Designing an antibody Fv against a Pectinatus excisionase family protein

The target is an excisionase family DNA binding protein from Pectinatus, or possibly one domain of it.

Target sequence: MILLNSKEVSEQIFRGAVSYQTILRLAHSGKIPYIKVGRKMFFTADTIENYLKKQLSNTTIAKNESEPNSIIPGIRKIC

Starting antibody Fv: VH: QVQLQQSGPELVKPGASVKISCKASGYTLRDYFHSWVKQRPGEGPEWIGRILPYFDTTSSTGKFKDKATLTADKSSNTAYIHLSSLTSEDSAVYFCARATSSEGMDYWGQGTTLTVSS VL: DIQMTQSPASLSASVGEAVTITCRLSENDDDYVAWYQQKQGKSPQLLVYRDSDLAEGVPSRFSGSGSGTQFSLKINSLQPEDFGTYYCQHSDAKTSTFGGGTKLEIK

Predicted starting complex, target first:
Amino acid sequence: MILLNSKEVSEQIFRGAVSYQTILRLAHSGKIPYIKVGRKMFFTADTIENYLKKQLSNTTIAKNESEPNSIIPGIRKIC
Amino acid sequence: QVQLQQSGPELVKPGASVKISCKASGYTLRDYFHSWVKQRPGEGPEWIGRILPYFDTTSSTGKFKDKATLTADKSSNTAYIHLSSLTSEDSAVYFCARATSSEGMDYWGQGTTLTVSS
Amino acid sequence: DIQMTQSPASLSASVGEAVTITCRLSENDDDYVAWYQQKQGKSPQLLVYRDSDLAEGVPSRFSGSGSGTQFSLKINSLQPEDFGTYYCQHSDAKTSTFGGGTKLEIK
């Protein structure tokens, strides 16, 4: 199974649009599930995909935020 | 029984393009990074780039940014490298390999020999 | 901009001897090093990943070690089948780089 560290998630899934520090904060706050191996946090592609799907439903037009500036490249490729 | 089967040798003229395939069996292609590696005769391997088909994201060295395009077809479980504007410097064996960041490149294709000659 | 230097470039040793191959990075970071063996005319084969973990099926006479900027592959009790060329590989989140290689000849 593929285990990605926070830098890989930032670069290989978000193409740098979300920093690895932001990924770590989301993990520490419980927003993104992670796997600990020793002291290091790892993520799976499934876990990140599920987080992205949840964010799309939570930040929909119904919240009426005029422009969320976080563009997440991976979601556009899923369609 | 993990295997990577690459397409056969290519003999092409300068200026042409070529597409090399790497068909995965024994695992689901979308779940792994796949790297491409160039090796000229008598030289060491040179990493071109990688693709994560799950998100269709790629990365490569600057040297190959305009030379190589990495794609994957998840339905056929096949990764591809497209090489454009070929010159004699592109003559090499090209390998595909399955990888994770933490496991290295654990399975390799057999290599595809590309010969660019006028 | 991490540069990687592999040494020695070539090495000759007898069956039963131990050898060490070294890979040095220009900067200390938290990324992984892997080691490969390549026989003439064949694909590289993974020996060591994550600095020190042996790949499946690799004999225990191979070991990887190192941290920071210096990493090593050790082969204890060389066997005739161990001749070939060895490469280290450094990977970060964006790119990967192979070392220049070490050609191992068995006397």

The site spans helical residues Lys7, Glu8, Glu11, Gln12, Ile13, Ala45, Asp46, Ile48, Glu49 and Leu52, strand residues Lys40 and Phe42, and loop residues Ile2, Leu3, Asn5 and Arg15. Antibody residues are marked VH or VL and numbered sequentially along each chain; unmarked residues are the target's.

All structures and binding effects here are computed estimates that only experiments could confirm. Each candidate is built from, and compared with, the best design so far.

Q: What does VH Ser102His, in CDR-H3, do to the starting design?

A: Predicted affinity is about the same, so it is not kept. The serine has no steady target contact, whereas histidine hydrogen-bonds to the Leu3 backbone and rests against Leu3, Asn5 and Phe42. VH Ser59 also gains a hydrogen bond to Gln12. These additions bring no evident benefit.

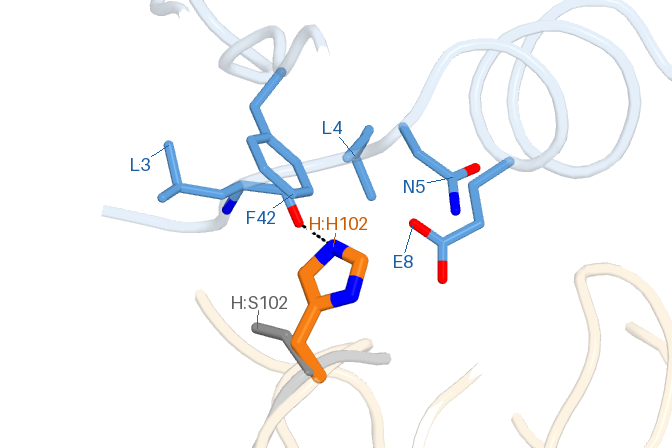
VH Ser102His near target Leu3, Asn5 and Phe42, with the old side chain gray, the new one orange and target residues blue. Here and below, any dashes link polar atoms that lie close in one sampled model; a bond that most other predictions lack is treated as absent in the text.

Q: How does VH Tyr54Lys, in CDR-H2, fare?

A: It is predicted to boost binding and becomes the best design so far. Tyrosine lies against Ala45 and Glu49 and hydrogen-bonds to Asp46 and Glu49. Lysine keeps that packing and forms salt bridges with both acids. A positive charge probably suits this acidic patch better, even though VL Asp30 loses its salt bridge to Lys40.

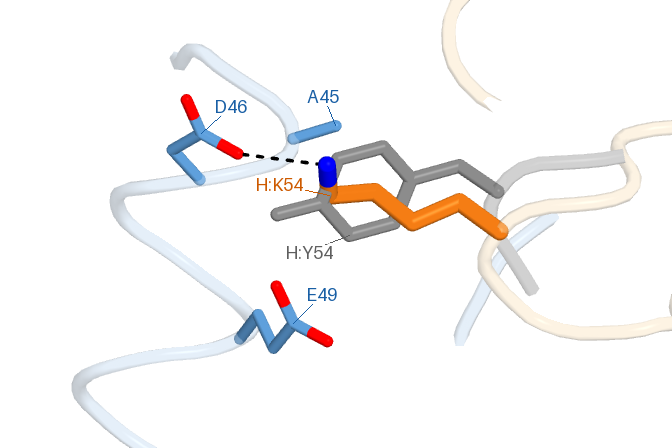
VH Tyr54Lys beside target Ala45, Asp46 and Glu49.

Q: What follows from VH Ser59Glu, also in CDR-H2?

A: Predicted affinity decreases sharply, and the candidate is dropped. The serine now hydrogen-bonds to Gln12, but with glutamate the antibody cannot be placed reliably on the target. A longer, negative side chain may be repelled by nearby Glu11.

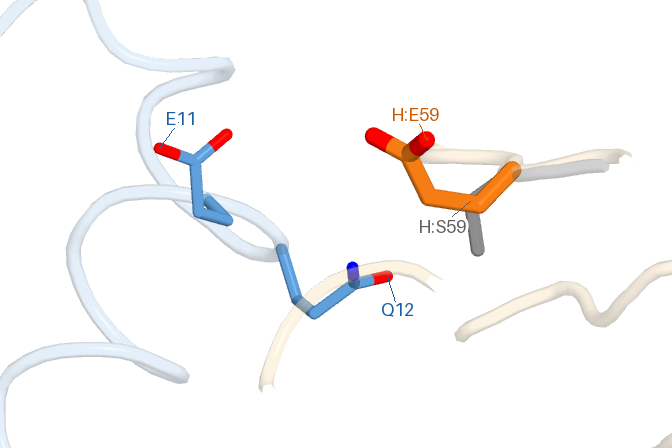
VH Ser59Glu with target Glu11 and Gln12.

Q: What is the effect of VH Phe33Thr/VL Ala93Tyr/VL Lys94Tyr?

A: The combination underperforms badly in silico and is discarded. Beforehand, VH Phe33 in CDR-H1 contacts Ile2, Leu4 and Gln12. In CDR-L3, VL Ala93 nestles against Lys7 and Glu8, its backbone hydrogen-bonding to Gln12, while VL Lys94 lies against Glu11. The candidate has no trustworthy binding mode. Tyrosines might crowd this helix, but no single replacement can be blamed.

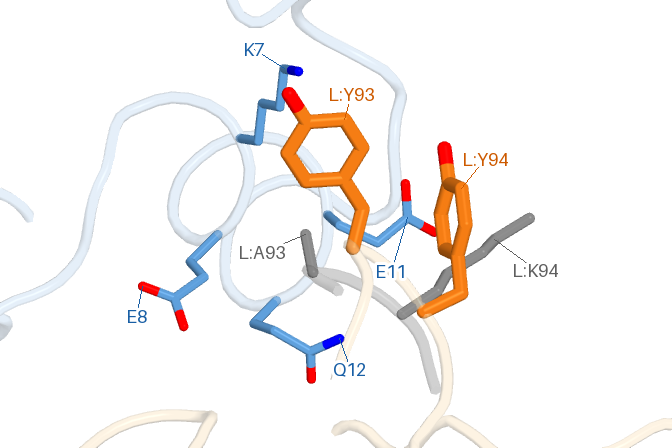
VL Ala93Tyr/VL Lys94Tyr overlaid on the earlier design's pose, near target Lys7, Glu8, Glu11 and Gln12.

Q: How does VH Ser102His behave with VH Lys54 present?

A: Predicted binding again holds level, and the serine stays. Where serine only grazes Glu8, histidine contacts and hydrogen-bonds to Asn5 and Glu8. Exposed polar groups already bond with water, which may explain why new partners add so little.

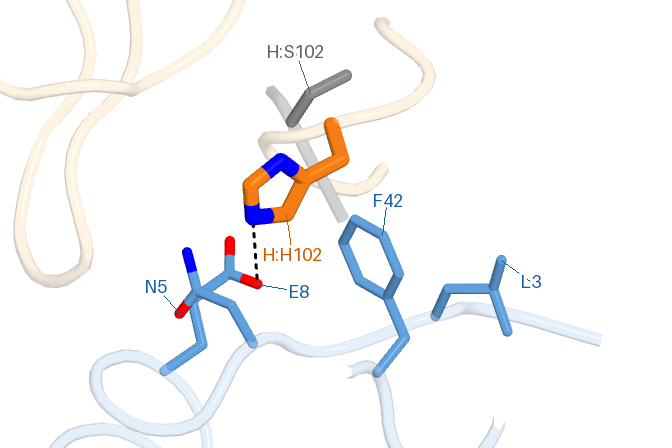
VH Ser102His among target Leu3, Asn5, Glu8 and Phe42.

Q: What happens with VH Ser59Asn?

A: It performs about equally in silico and is not adopted. Asparagine preserves the serine's hydrogen bond to Gln12, while VH Thr57 loses contact with Arg15. Given the glutamate result, this position appears to prefer a compact, neutral polar group.

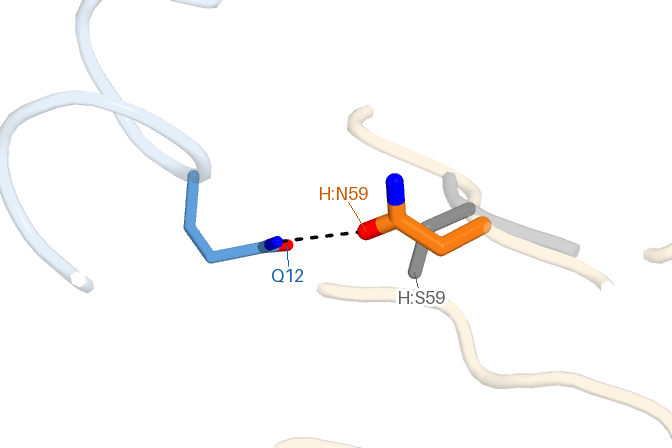
VH Ser59Asn next to target Gln12.

Q: What comes of VH Phe33Ala?

A: Predicted affinity increases greatly, making this the best design so far. The ring's contacts with Ile2, Leu4 and Gln12 give way to a faint touch on Ile2, and VH Thr57 stops packing against Gln12. However, VH Arg50 and VH Leu52 now settle against Gln12, and VH Phe55 reaches Leu52. Removing the ring plausibly lets CDR-H2 seat better, so a residue with contacts can still be in the way.

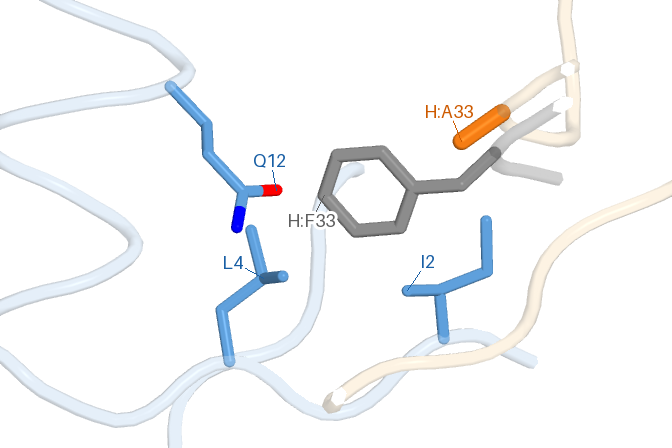
VH Phe33Ala with target Ile2, Leu4 and Gln12.

Q: Does VH Ser101Gly, in CDR-H3, make a difference?

A: Predicted affinity is essentially unchanged, and the serine is retained. Its hydrogen bond to the Leu3 backbone disappears, leaving glycine just brushing Ile2 and Leu3. That bond seems to contribute little.

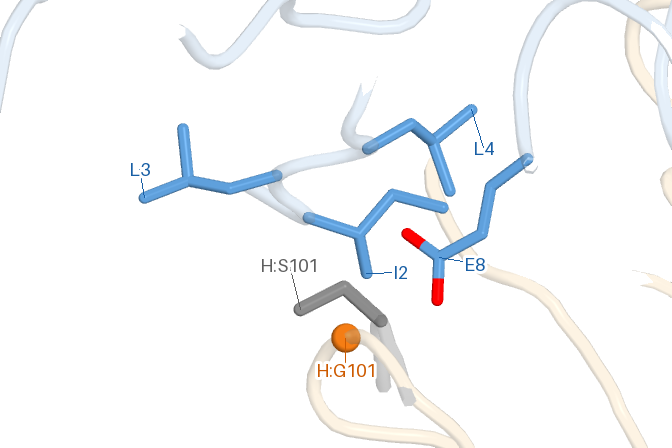
VH Ser101Gly near target Ile2, Leu3, Leu4 and Glu8.

Q: Where does VH Arg50His, in CDR-H2, lead?

A: It is predicted to diminish binding severely and is set aside. Histidine contacts Gln12 as arginine does, and the candidate even gains a salt bridge from VL Asp30 to Lys40 and packing of VL Tyr32 against Phe42. The contacts do not explain the loss; arginine's reach or charge may matter.

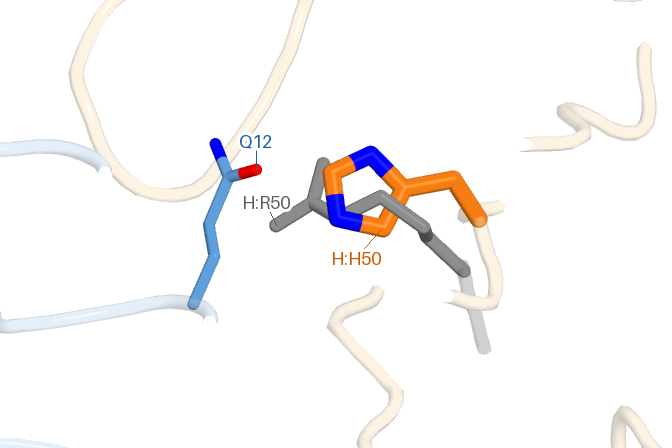
VH Arg50His beside target Gln12.

Q: How does VH Lys54Tyr/VH Asp56Gly/VH Thr57Ile compare?

A: It falls far behind in silico and is not carried forward. Before the change, VH Lys54 forms salt bridges with Asp46 and Glu49, VH Asp56 skims Arg15, and VH Thr57 hydrogen-bonds to the Gln12 backbone while leaning on Arg15. Afterwards, the modelled complex is too uncertain to read. Losing the lysine's charge or the threonine's hydroxyl could hurt, but this candidate cannot separate the causes.

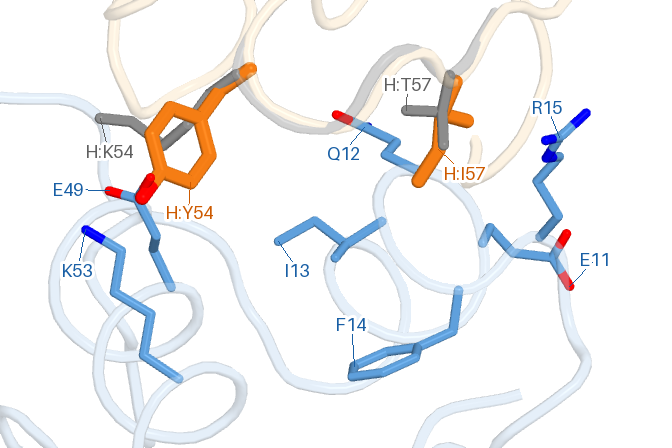
VH Lys54Tyr/VH Thr57Ile superimposed on the earlier design's pose, with target Gln12, Arg15 and Glu49 among the residues shown.

Q: What does VH Leu52Thr, in CDR-H2, do?

A: Predicted affinity drops steeply, so leucine remains. Leucine presses against Gln12, which the shorter threonine hardly reaches, and a new contact between VL Arg50 and Phe42 does not compensate. Nonpolar bulk against Gln12 seems important here.

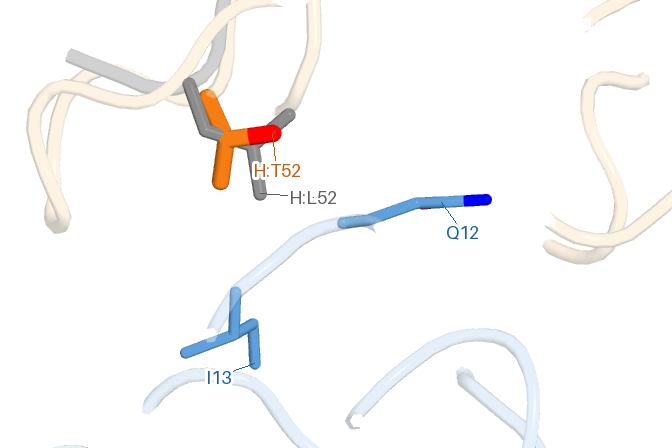
VH Leu52Thr with target Gln12 and Ile13.

Q: What results from VH Arg50Thr/VH Thr57Leu/VL Ala93Met?

A: This set is predicted to diminish binding greatly and is dropped. All three original residues meet Gln12: VH Arg50 by packing, VH Thr57 by a hydrogen bond to its backbone, and VL Ala93 through its own backbone. No dependable pose emerges after the change. Disturbing Gln12's surroundings is a likely cause, though each replacement's share is unknown.

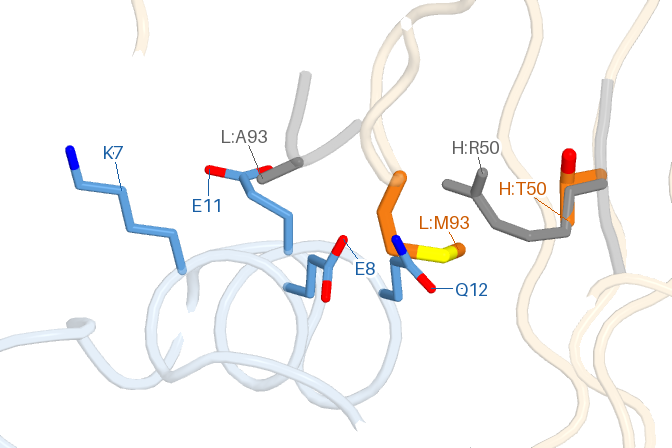
VL Ala93Met/VH Arg50Thr laid over the earlier design's pose, near target Lys7, Glu8, Glu11 and Gln12.

Q: How does VH Asp31Glu/VH Ser59Asn/VH Ser102His perform?

A: It outperforms the best design so far in silico and takes its place. VH Glu31 in CDR-H1, like the aspartate before it, sits near the similarly charged Asp46. VH Asn59 hydrogen-bonds to the Glu11 backbone, where the serine now has no steady contact. VH His102 hydrogen-bonds to Glu8, previously bonded by the serine's backbone. The latter two replacements were each neutral in earlier designs, so the gain may depend on their combination or the new setting, and none earns individual credit.

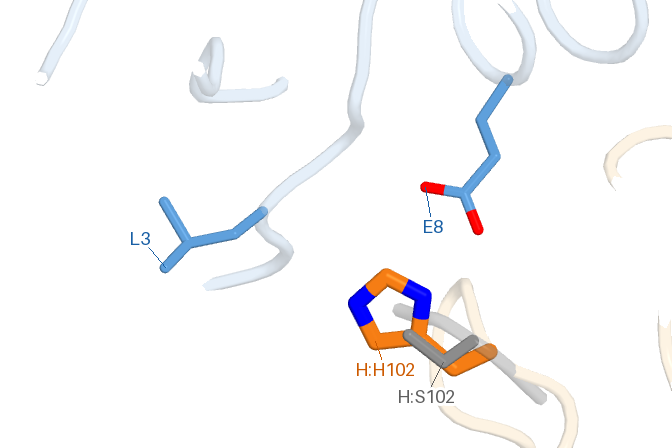
VH Ser102His with target Leu3 and Glu8.

Q: What about VL Tyr32His, in CDR-L1?

A: Predicted binding scarcely moves, and tyrosine is kept. It makes only glancing contact with Asn5, Glu8 and Phe42, and histidine makes no lasting contact, suggesting a peripheral position.

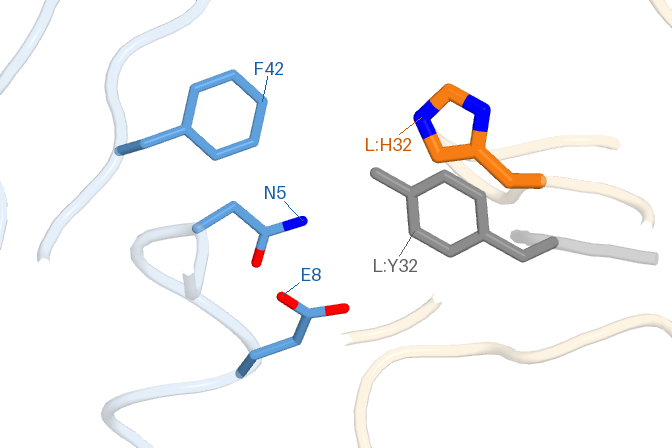
VL Tyr32His near target Asn5, Glu8 and Phe42.

Q: What does VH Thr57Ile do by itself?

A: Predicted affinity decreases drastically, and threonine stays. Threonine hydrogen-bonds to the Gln12 backbone and rests against Arg15; with isoleucine, no reliable complex is obtained. Isoleucine is similarly branched but larger and lacks the hydroxyl, pointing to that hydrogen bond or a tight fit. This replacement might also suffice to explain the earlier loss in the combination containing it.

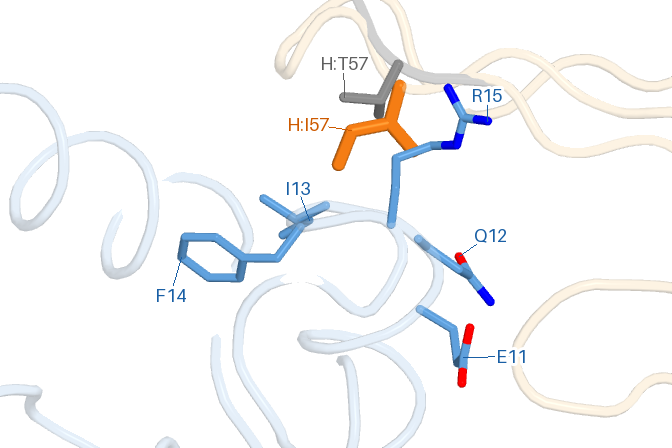
VH Thr57Ile overlaid on the earlier design's pose, beside target Glu11, Gln12, Ile13, Phe14 and Arg15.

Q: What is the outcome of VH Arg30Tyr/VH Thr57Val/VH His102Trp?

A: It underperforms heavily in silico and is discarded. The original residues supply a salt bridge from VH Arg30 to Glu49 and hydrogen bonds from VH Thr57 to the Gln12 backbone and from VH His102 to Glu8. The candidate's placement is unresolved. Valine matches threonine's shape without its hydroxyl, which fits a need for that group, but the other replacements could also be responsible.

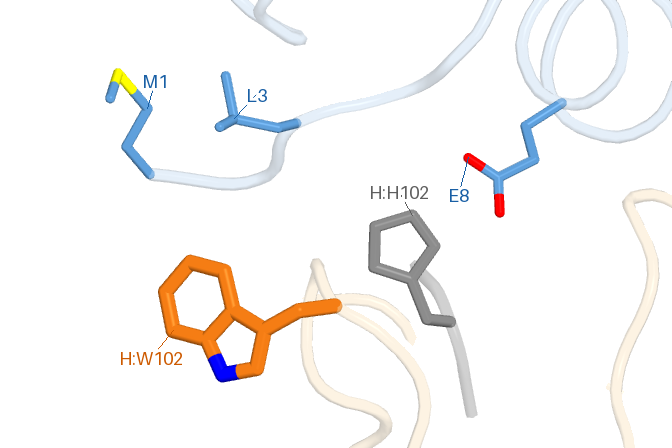
VH His102Trp superimposed on the earlier design's pose, near target Met1, Leu3 and Glu8.

The best design overall carries VH Asp31Glu/VH Phe33Ala/VH Tyr54Lys/VH Ser59Asn/VH Ser102His. It far outperforms the starting design in silico, and its interface is modelled with confidence.

Final sequence: VH: QVQLQQSGPELVKPGASVKISCKASGYTLREYAHSWVKQRPGEGPEWIGRILPKFDTTNSTGKFKDKATLTADKSSNTAYIHLSSLTSEDSAVYFCARATSHEGMDYWGQGTTLTVSS VL: DIQMTQSPASLSASVGEAVTITCRLSENDDDYVAWYQQKQGKSPQLLVYRDSDLAEGVPSRFSGSGSGTQFSLKINSLQPEDFGTYYCQHSDAKTSTFGGGTKLEIK

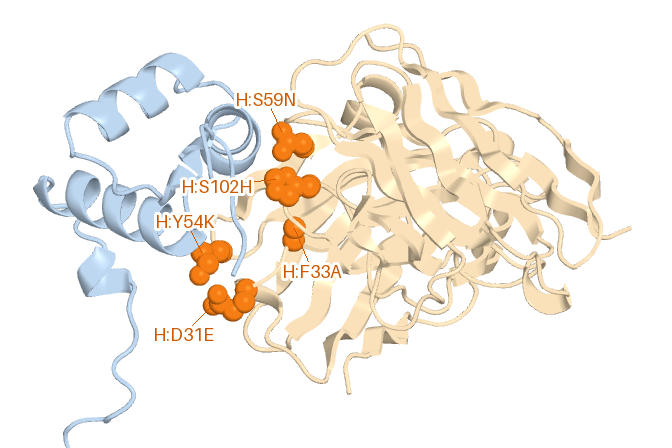
The whole final complex, with the target pale blue, the antibody pale orange and side chains that differ from the start as orange spheres.

The predictions favor a binder whose CDR-H2 fits closely around Gln12. That means a long, basic arginine at VH 50, nonpolar leucine at VH 52 and threonine's hydroxyl at VH 57, with a small alanine at VH 33 apparently making room. They also favor a positive lysine at VH 54, facing Asp46 and Glu49, and a neutral polar residue at VH 59.

Other modelled contacts are not tested individually. VH Phe55 covers the largely nonpolar patch of Ile13, Ala45, Ile48 and Leu52, while VL Ala93 and VL Lys94 lie along the helix bearing Glu11. Salt bridges join VH Arg30 to Glu49, VL Asp29 to Lys7 and VL Asp30 to Lys40. VH 101, VH 102 and VL 32 tolerate the single replacements tried.

The predictions argue against phenylalanine at VH 33, glutamate at VH 59, shorter side chains at VH 50 or VH 52, and purely nonpolar ones at VH 57. At this site, fit around Gln12 and complementary charge appear to matter more than added contacts at the edges.